# A nanobody against a Flavobacteriales acid protease

The target is an acid protease from Flavobacteriales, or possibly one domain of it. The site combines a helix, neighbouring strands and several loops, with hydrophobic side chains lying close to acidic ones.

Target sequence: MSLSIYEQDPFIIKCSILKTKHLTCKISINGVEGLFLVDSGASNSCIEIESEKKFKLDKYKKSYSASGAAKEKFDVLKSKKVEISHEKIVVEKLNFLLIDMKPINTAINESESIIVDGILGADFLVKKKVVLDYKKLTMTF

The binder is a 115-residue nanobody (VHH), which starts as: QVQLVESGGGLVQAGGSLRLSCAASGFTGNVINKAWYRQAPGKEREWVAAIIRFLGETKYADSVKGRFTISRDNAKNTVYLQMNSLKPEDTAVYYCYVVSGTLYWGQGTQVTVSA

Predicted complex (target, then binder):
């Protein structure tokens, strides 16, 4: 029996650190490079909703209904599974929430000339068992 | 079960104030941001104010800076929008917005500012 659980070298992605001390990294979505905020506190990864054409996203809407006396309906925009790659190697497929990144980008732009395309959240970071190295400024998996 | 219940809208004269509330339940923890958006008739929905968790900061659209204040009461899971010095161009339906695991919108509350 072979137990070769280390046949593949780990992926190492270089990150940059913002003045707010948050990491950003470059990854490709459907082969198109984007800049992503790394945030383990975000349950789901997100992409700027106006970047649908840029990243060749297939979106769908999921509607939720509130129960009881309140007749609330929630529409959620998500991508279908998209390829995440680094240096042309597909590392994962993931569904992204499509959100308005303007509030986040407004905050970042006040101190830096940077626009992020989205957030890599816990769904990616946990699934890939990512190690964030703040000394080397790398994301490894 | 997730619920967003907005209240506090109404008719107000220019220069007046209103306080909007959004009571939220079912998604404490793991919140990316909480925000208010607004939509005037015939226009696209626009961002107004946000509490951004990972920055620990509040941010505002230029059109409302200095007049509007977003705040939260975590014990009540409620987000507020204090709107001061209201102008007729602030007339819109105001929506509560939460990103937590997924995206949630409230039904909206109408704010009408008369000249």

All structures and changes in binding described here come from computation, and none has been checked by experiment. Residues are numbered sequentially along each chain, not by an antibody scheme. Each mutant is built on, and compared with, the best design so far, called the reference.

## CDR1 and CDR2 at the target helix

We begin with p.Asn33Met in CDR1, where the asparagine only grazes Pro103 on the target helix. The predicted effect on affinity is strongly beneficial, and this mutant becomes the reference. Met33 rests against the proline ring. That ring is largely nonpolar, so a flexible hydrophobic side chain probably covers it better than a short polar amide does.

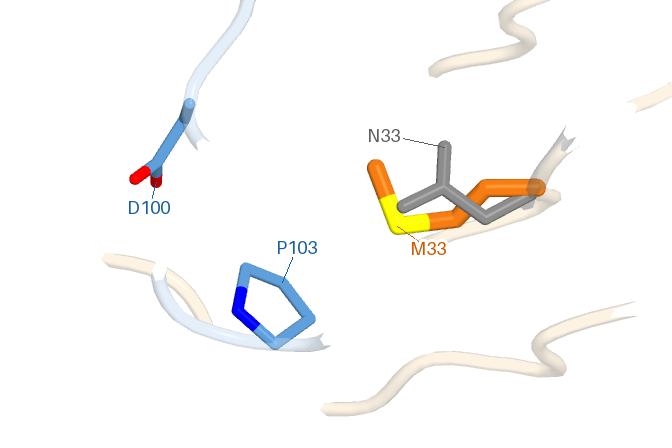
The site of p.Asn33Met, with the old side chain in gray, the new one in orange, and target Asp100 and Pro103 in blue. Here and below, any dashes link polar atoms that lie close in one sampled model; the text goes by what most predictions agree on, which may be fewer bonds.

The next mutant pairs p.Ile52Met in CDR2 with p.Tyr97Trp in CDR3. Ile52 lies against target Pro103 and Ile104, while Tyr97 brushes target Ile99 and Asp100. Carrying both, the modelled complex appears less stable than the reference, so neither is kept. Met52 has the same partners as before, Trp97 brushes only Asp100, and binder Leu103 loses its contact with target Ile99. Methionine may fit the helix less snugly, or the indole may displace CDR3, but the two effects cannot be separated.

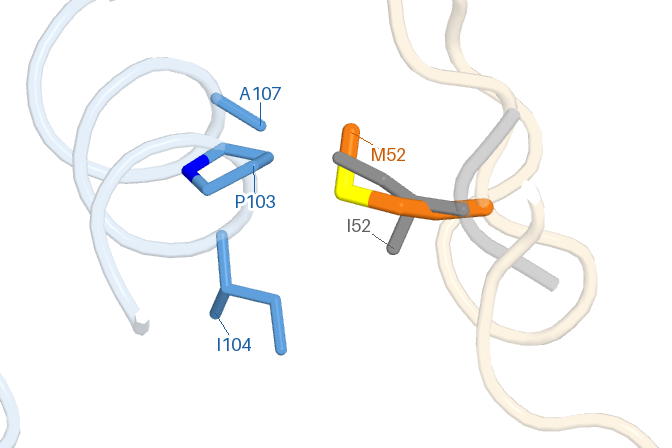
The site of p.Ile52Met, with target Pro103, Ile104 and Ala107.

Within CDR2, p.Ala50Gln and p.Leu55Ile replace an alanine that sits on target Pro103 and a leucine that touches target Thr20. The pair is a large predicted loss for binding and is dropped. The nanobody can no longer be placed reliably on the target, so there are no new contacts to read. I suspect glutamine is too large for the space beside the proline, although the isoleucine may contribute.

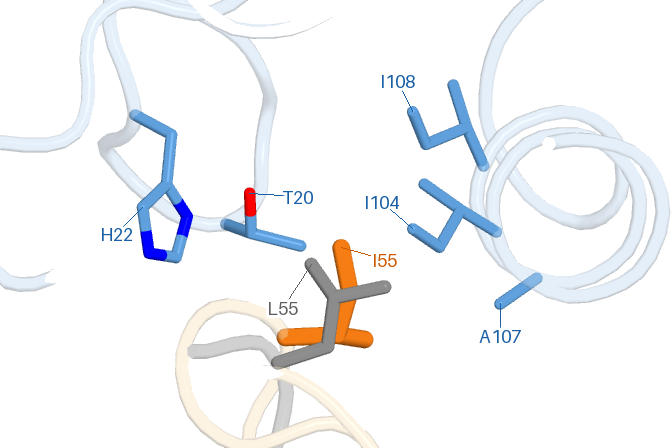
The site of p.Leu55Ile, with target Thr20, His22, Ile104, Ala107 and Ile108.

## CDR3 near target Val76 and Ile99

Binder Leu103 contacts target Val76 and Ile99, and p.Leu103Phe puts an aromatic ring there. If this mutation is made, the nanobody is expected to bind worse, so leucine stays. Phe103 keeps both partners and adds target Leu77, while binder Gln107 gains a hydrogen bond to the backbone of target Gly68. These added contacts do not explain the loss, though accommodating the rigid ring might strain the loop.

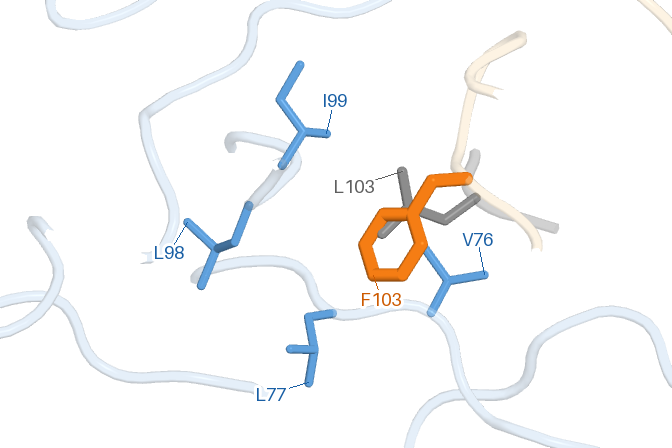
The site of p.Leu103Phe, with target Val76, Leu77, Leu98 and Ile99.

The same leucine, on target Val76 and Ile99, is replaced in p.Leu103Pro. With this mutation, the complex is predicted to be about as stable as before, and the reference is unchanged. The proline touches target Leu97 and Ile99, and binder Thr102 takes over the contact with Val76. The loop seems able to share out its packing differently at little cost.

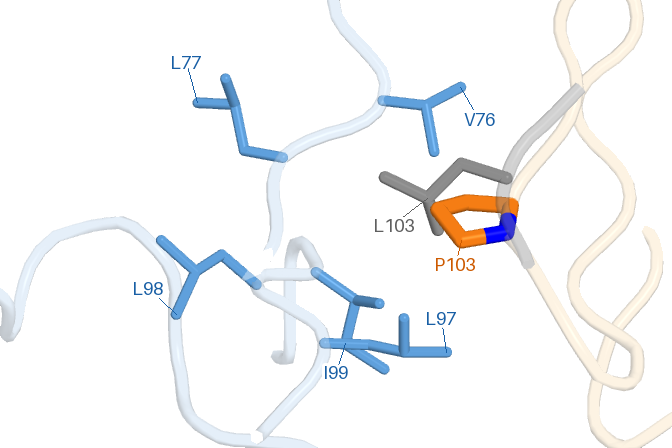
The site of p.Leu103Pro, with target Val76, Leu77, Leu97, Leu98 and Ile99.

Now p.Leu103Phe is combined with p.Leu55Phe in CDR2. In the reference, Leu103 meets target Val76 and Ile99, and Leu55 meets target Thr20. Computed binding deteriorates, and both leucines are retained. Phe55 reaches target Thr20, His22, Ala107 and Ile108, while Phe103 touches target Val76 and Leu77 but leaves Ile99. Since p.Leu103Phe is unfavorable alone, it could account for the result, and the ring at position 55 evidently does not rescue it.

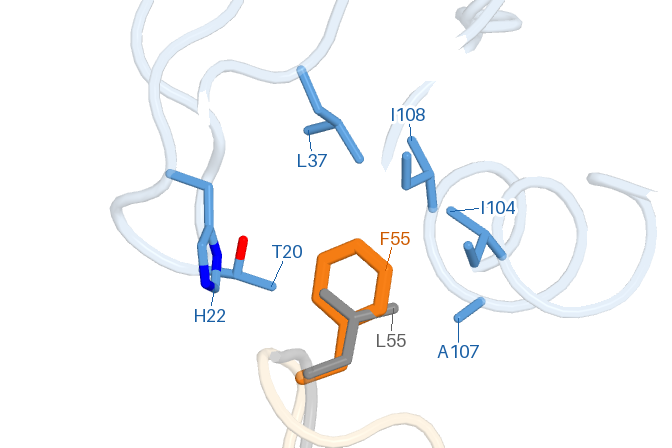
The site of p.Leu55Phe, with target Thr20, His22, Leu37, Ile104, Ala107 and Ile108.

## Around the target's Asp39–Asn44 loop

In CDR2, p.Phe54Thr removes a ring that contacts target His22, Leu37, Asp39, Ile104 and Ile119, at a position that also makes a backbone hydrogen bond to His22. The expected effect on affinity is beneficial, and the mutant becomes the reference. Thr54 keeps the backbone bond and the packing against Leu37 and Asp39, and adds a hydrogen bond to Asp39. A hydroxyl is plausibly a better neighbour for that carboxylate than a phenyl ring. Elsewhere, binder Asn30 gains a backbone hydrogen bond to target Ser43, binder Ile32 reaches target Ile119, and binder Leu55 leaves target Thr20, so the smaller residue may also let the loops resettle.

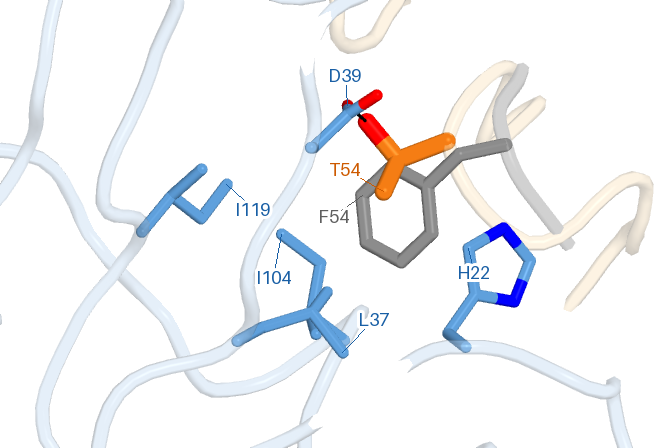
The site of p.Phe54Thr, with target His22, Leu37, Asp39, Ile104 and Ile119.

Next come p.Asn30Arg in CDR1 and p.Gly101Ser in CDR3. Asn30 hydrogen-bonds to the backbone of target Gly41 and, through its own backbone, to target Ser43. Gly101 skims target Ser43, Asn44 and Leu97. With both mutations, the modelled complex appears about as stable as the reference, and they are not adopted. Arg30 keeps the Ser43 bond but exchanges the Gly41 bond for packing, Ser101 only skims Asn44 and Leu97, and binder Ile32 loses target Ile119. These changes may roughly cancel.

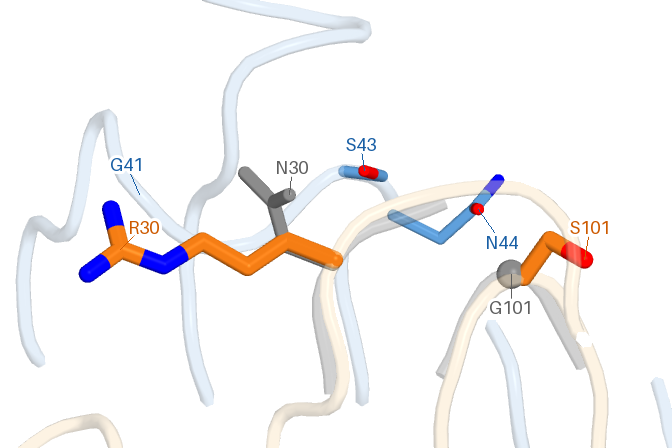
The sites of p.Asn30Arg and p.Gly101Ser, with target Gly41, Ser43 and Asn44.

Another mutant joins p.Gly101Ser to p.Tyr104Gln. Both original CDR3 residues make only glancing contacts, the glycine with target Ser43, Asn44 and Leu97, the tyrosine with target Tyr64 and Phe74. The pair is a predicted gain for binding, and both enter the reference. Gln104 now lies against Phe74, while Ser101 remains loosely engaged. Binder Tyr97 gains a hydrogen bond to the backbone of target Asp100, and binder Ile32 again loses target Ile119. The slimmer glutamine may fit Phe74 better, but neither mutation is tested alone, so the credit belongs to the pair.

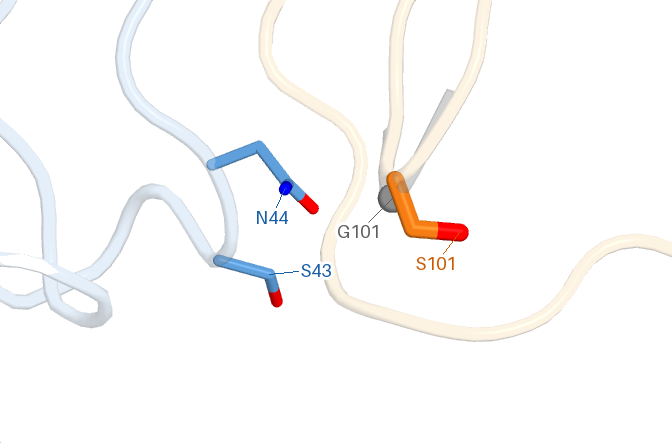
The site of p.Gly101Ser, with target Ser43 and Asn44.

On this background, p.Asn30Arg is paired with p.Glu57Lys in CDR2. Asn30 still bonds to target Gly41 and Ser43, and Glu57 is just within reach of target Thr20 and Ala107. If both are made, the nanobody is expected to bind about equally well, so the reference stands. Lys57 rests on Ala107 and forms a salt bridge with target Glu110, binder Lys59 gains contact with target Thr106, and Arg30 again trades its Gly41 bond for packing. The salt bridge may only repay the cost of taking water away from its charges, or be offset by the arginine.

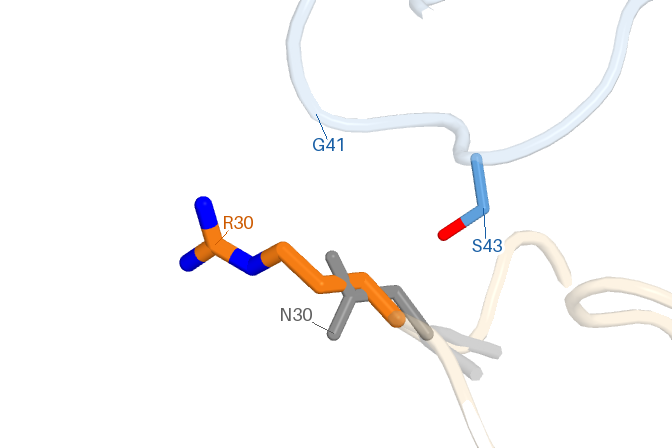
The site of p.Asn30Arg, with target Gly41 and Ser43.

## CDR2 and CDR3 across the site

The mutation p.Gly56Asp alters a CDR2 glycine that has no persistent contact with the target. With aspartate there, the complex is predicted to be about as stable as before, and glycine is kept. Asp56 finds no lasting partner either, which probably explains why the added charge matters so little.

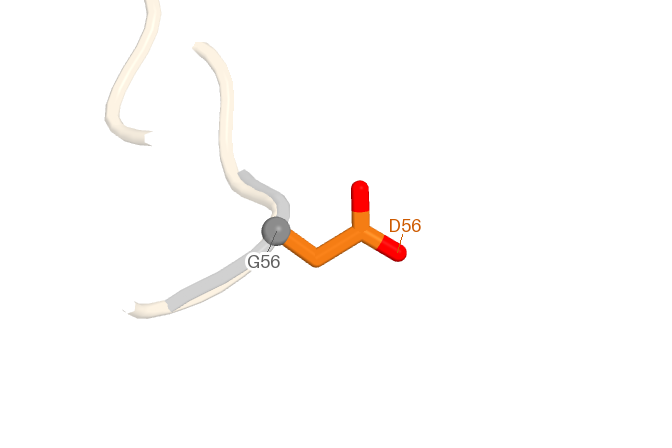
The site of p.Gly56Asp, with no target residue near enough to be drawn.

We return to the alanine on target Pro103 with p.Ala50Asn alone. Computed binding deteriorates sharply against the reference, and alanine stays. As with the mutant containing Gln50, no reliable binding arrangement emerges. This time position 50 is isolated, and both results fit a tight, nonpolar space that cannot take a larger amide side chain.

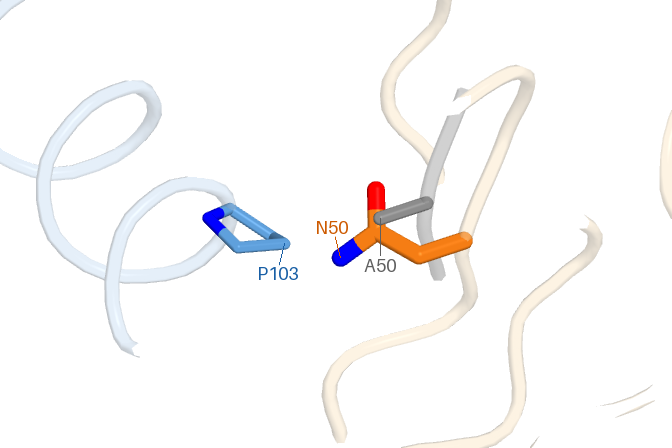
The site of p.Ala50Asn, with target Pro103.

In CDR3, p.Ser101Pro replaces a serine that lightly touches target Asn44 and Leu97. The predicted effect on affinity is detrimental, so serine remains. Pro101 grazes the same residues and target Ser43, and binder Ile32 regains target Ile119. The contacts offer no clear cause, but proline restricts the backbone and removes its amide hydrogen, which may not suit this point in the loop.

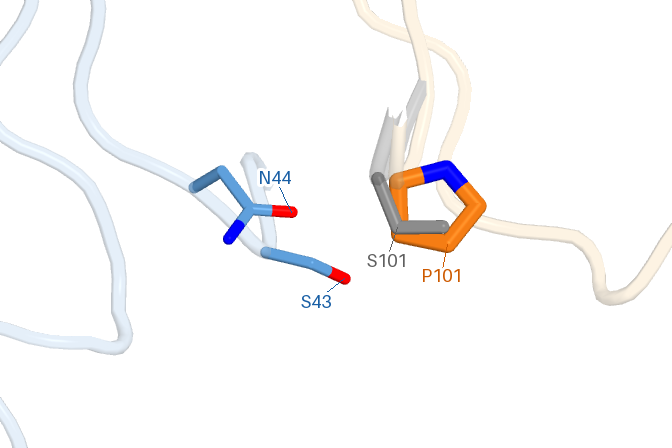
The site of p.Ser101Pro, with target Ser43 and Asn44.

By now binder Leu55 nestles among target His22, Leu37, Ile104 and Ile108, and p.Leu55Val shortens it. Carrying valine, the modelled complex appears less stable than the reference, which keeps its leucine. Val55 makes only marginal contact with target His22, Ala107 and Ile108, and binder Glu57 comes close to the like-charged target Glu110. Valine is probably too short to fill this largely hydrophobic patch, and repulsion may add to the cost.

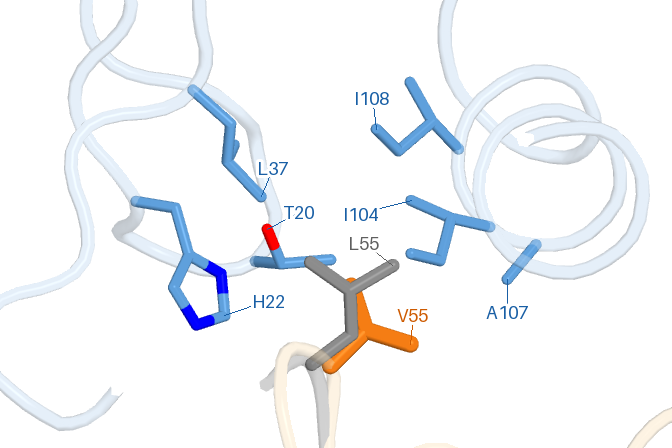
The site of p.Leu55Val, with target Thr20, His22, Leu37, Ile104, Ala107 and Ile108.

The CDR3 mutation p.Tyr97Ser removes the tyrosine that hydrogen-bonds to the backbone of target Asp100. It is predicted to be roughly binding-neutral and is not carried forward. Ser97 has no sustained contact with the target. The tyrosine's bond therefore seems dispensable, and is unlikely to explain the earlier gain that accompanied it.

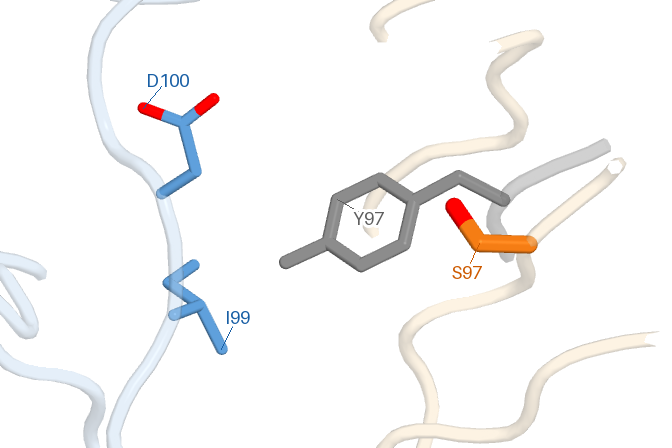
The site of p.Tyr97Ser, with target Ile99 and Asp100.

## The interface as a whole

The best design carries p.Asn33Met, p.Phe54Thr, p.Gly101Ser and p.Tyr104Gln. It is predicted to bind far better than the starting nanobody, and its interface is modelled with confidence.

Final sequence: QVQLVESGGGLVQAGGSLRLSCAASGFTGNVIMKAWYRQAPGKEREWVAAIIRTLGETKYADSVKGRFTISRDNAKNTVYLQMNSLKPEDTAVYYCYVVSSTLQWGQGTQVTVSA

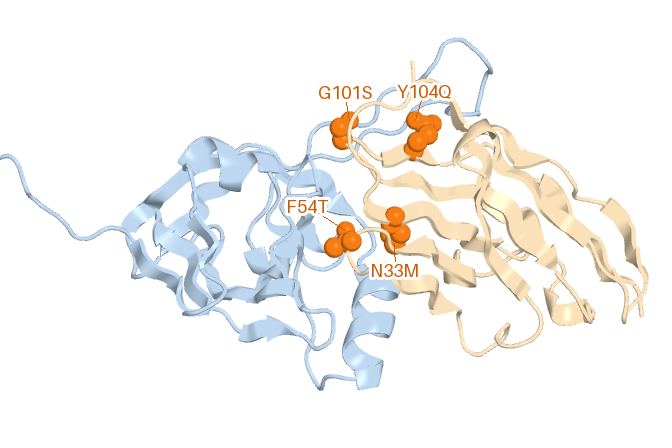
The final complex, with the target in pale blue, the binder in pale orange, and side chains that differ from the start as orange spheres.

The predictions favor close, nonpolar cover for the target helix around Pro103 and Ile104, provided by binder Met33, a small Ala50 and Ile52. Binder Trp47 also lies on this helix, while binder Tyr37 hydrogen-bonds to target Asp100 and binder Lys59 pairs with target Glu110, though these three are untested by mutation.

Beside target Asp39, the predictions favor a small hydrogen-bonding residue at binder position 54, followed by a leucine long enough to reach target Leu37 and Ile108. In CDR3 they favor Ser101 together with Gln104, the latter against target Phe74, and accept leucine or proline at position 103. The changes tried at binder positions 30, 56 and 57, and serine at 97, make little predicted difference.

The binder changes to avoid, on these predictions, are a larger polar residue at position 50 above all, then valine at 55, proline at 101, phenylalanine at 103, and Met52 combined with Trp97.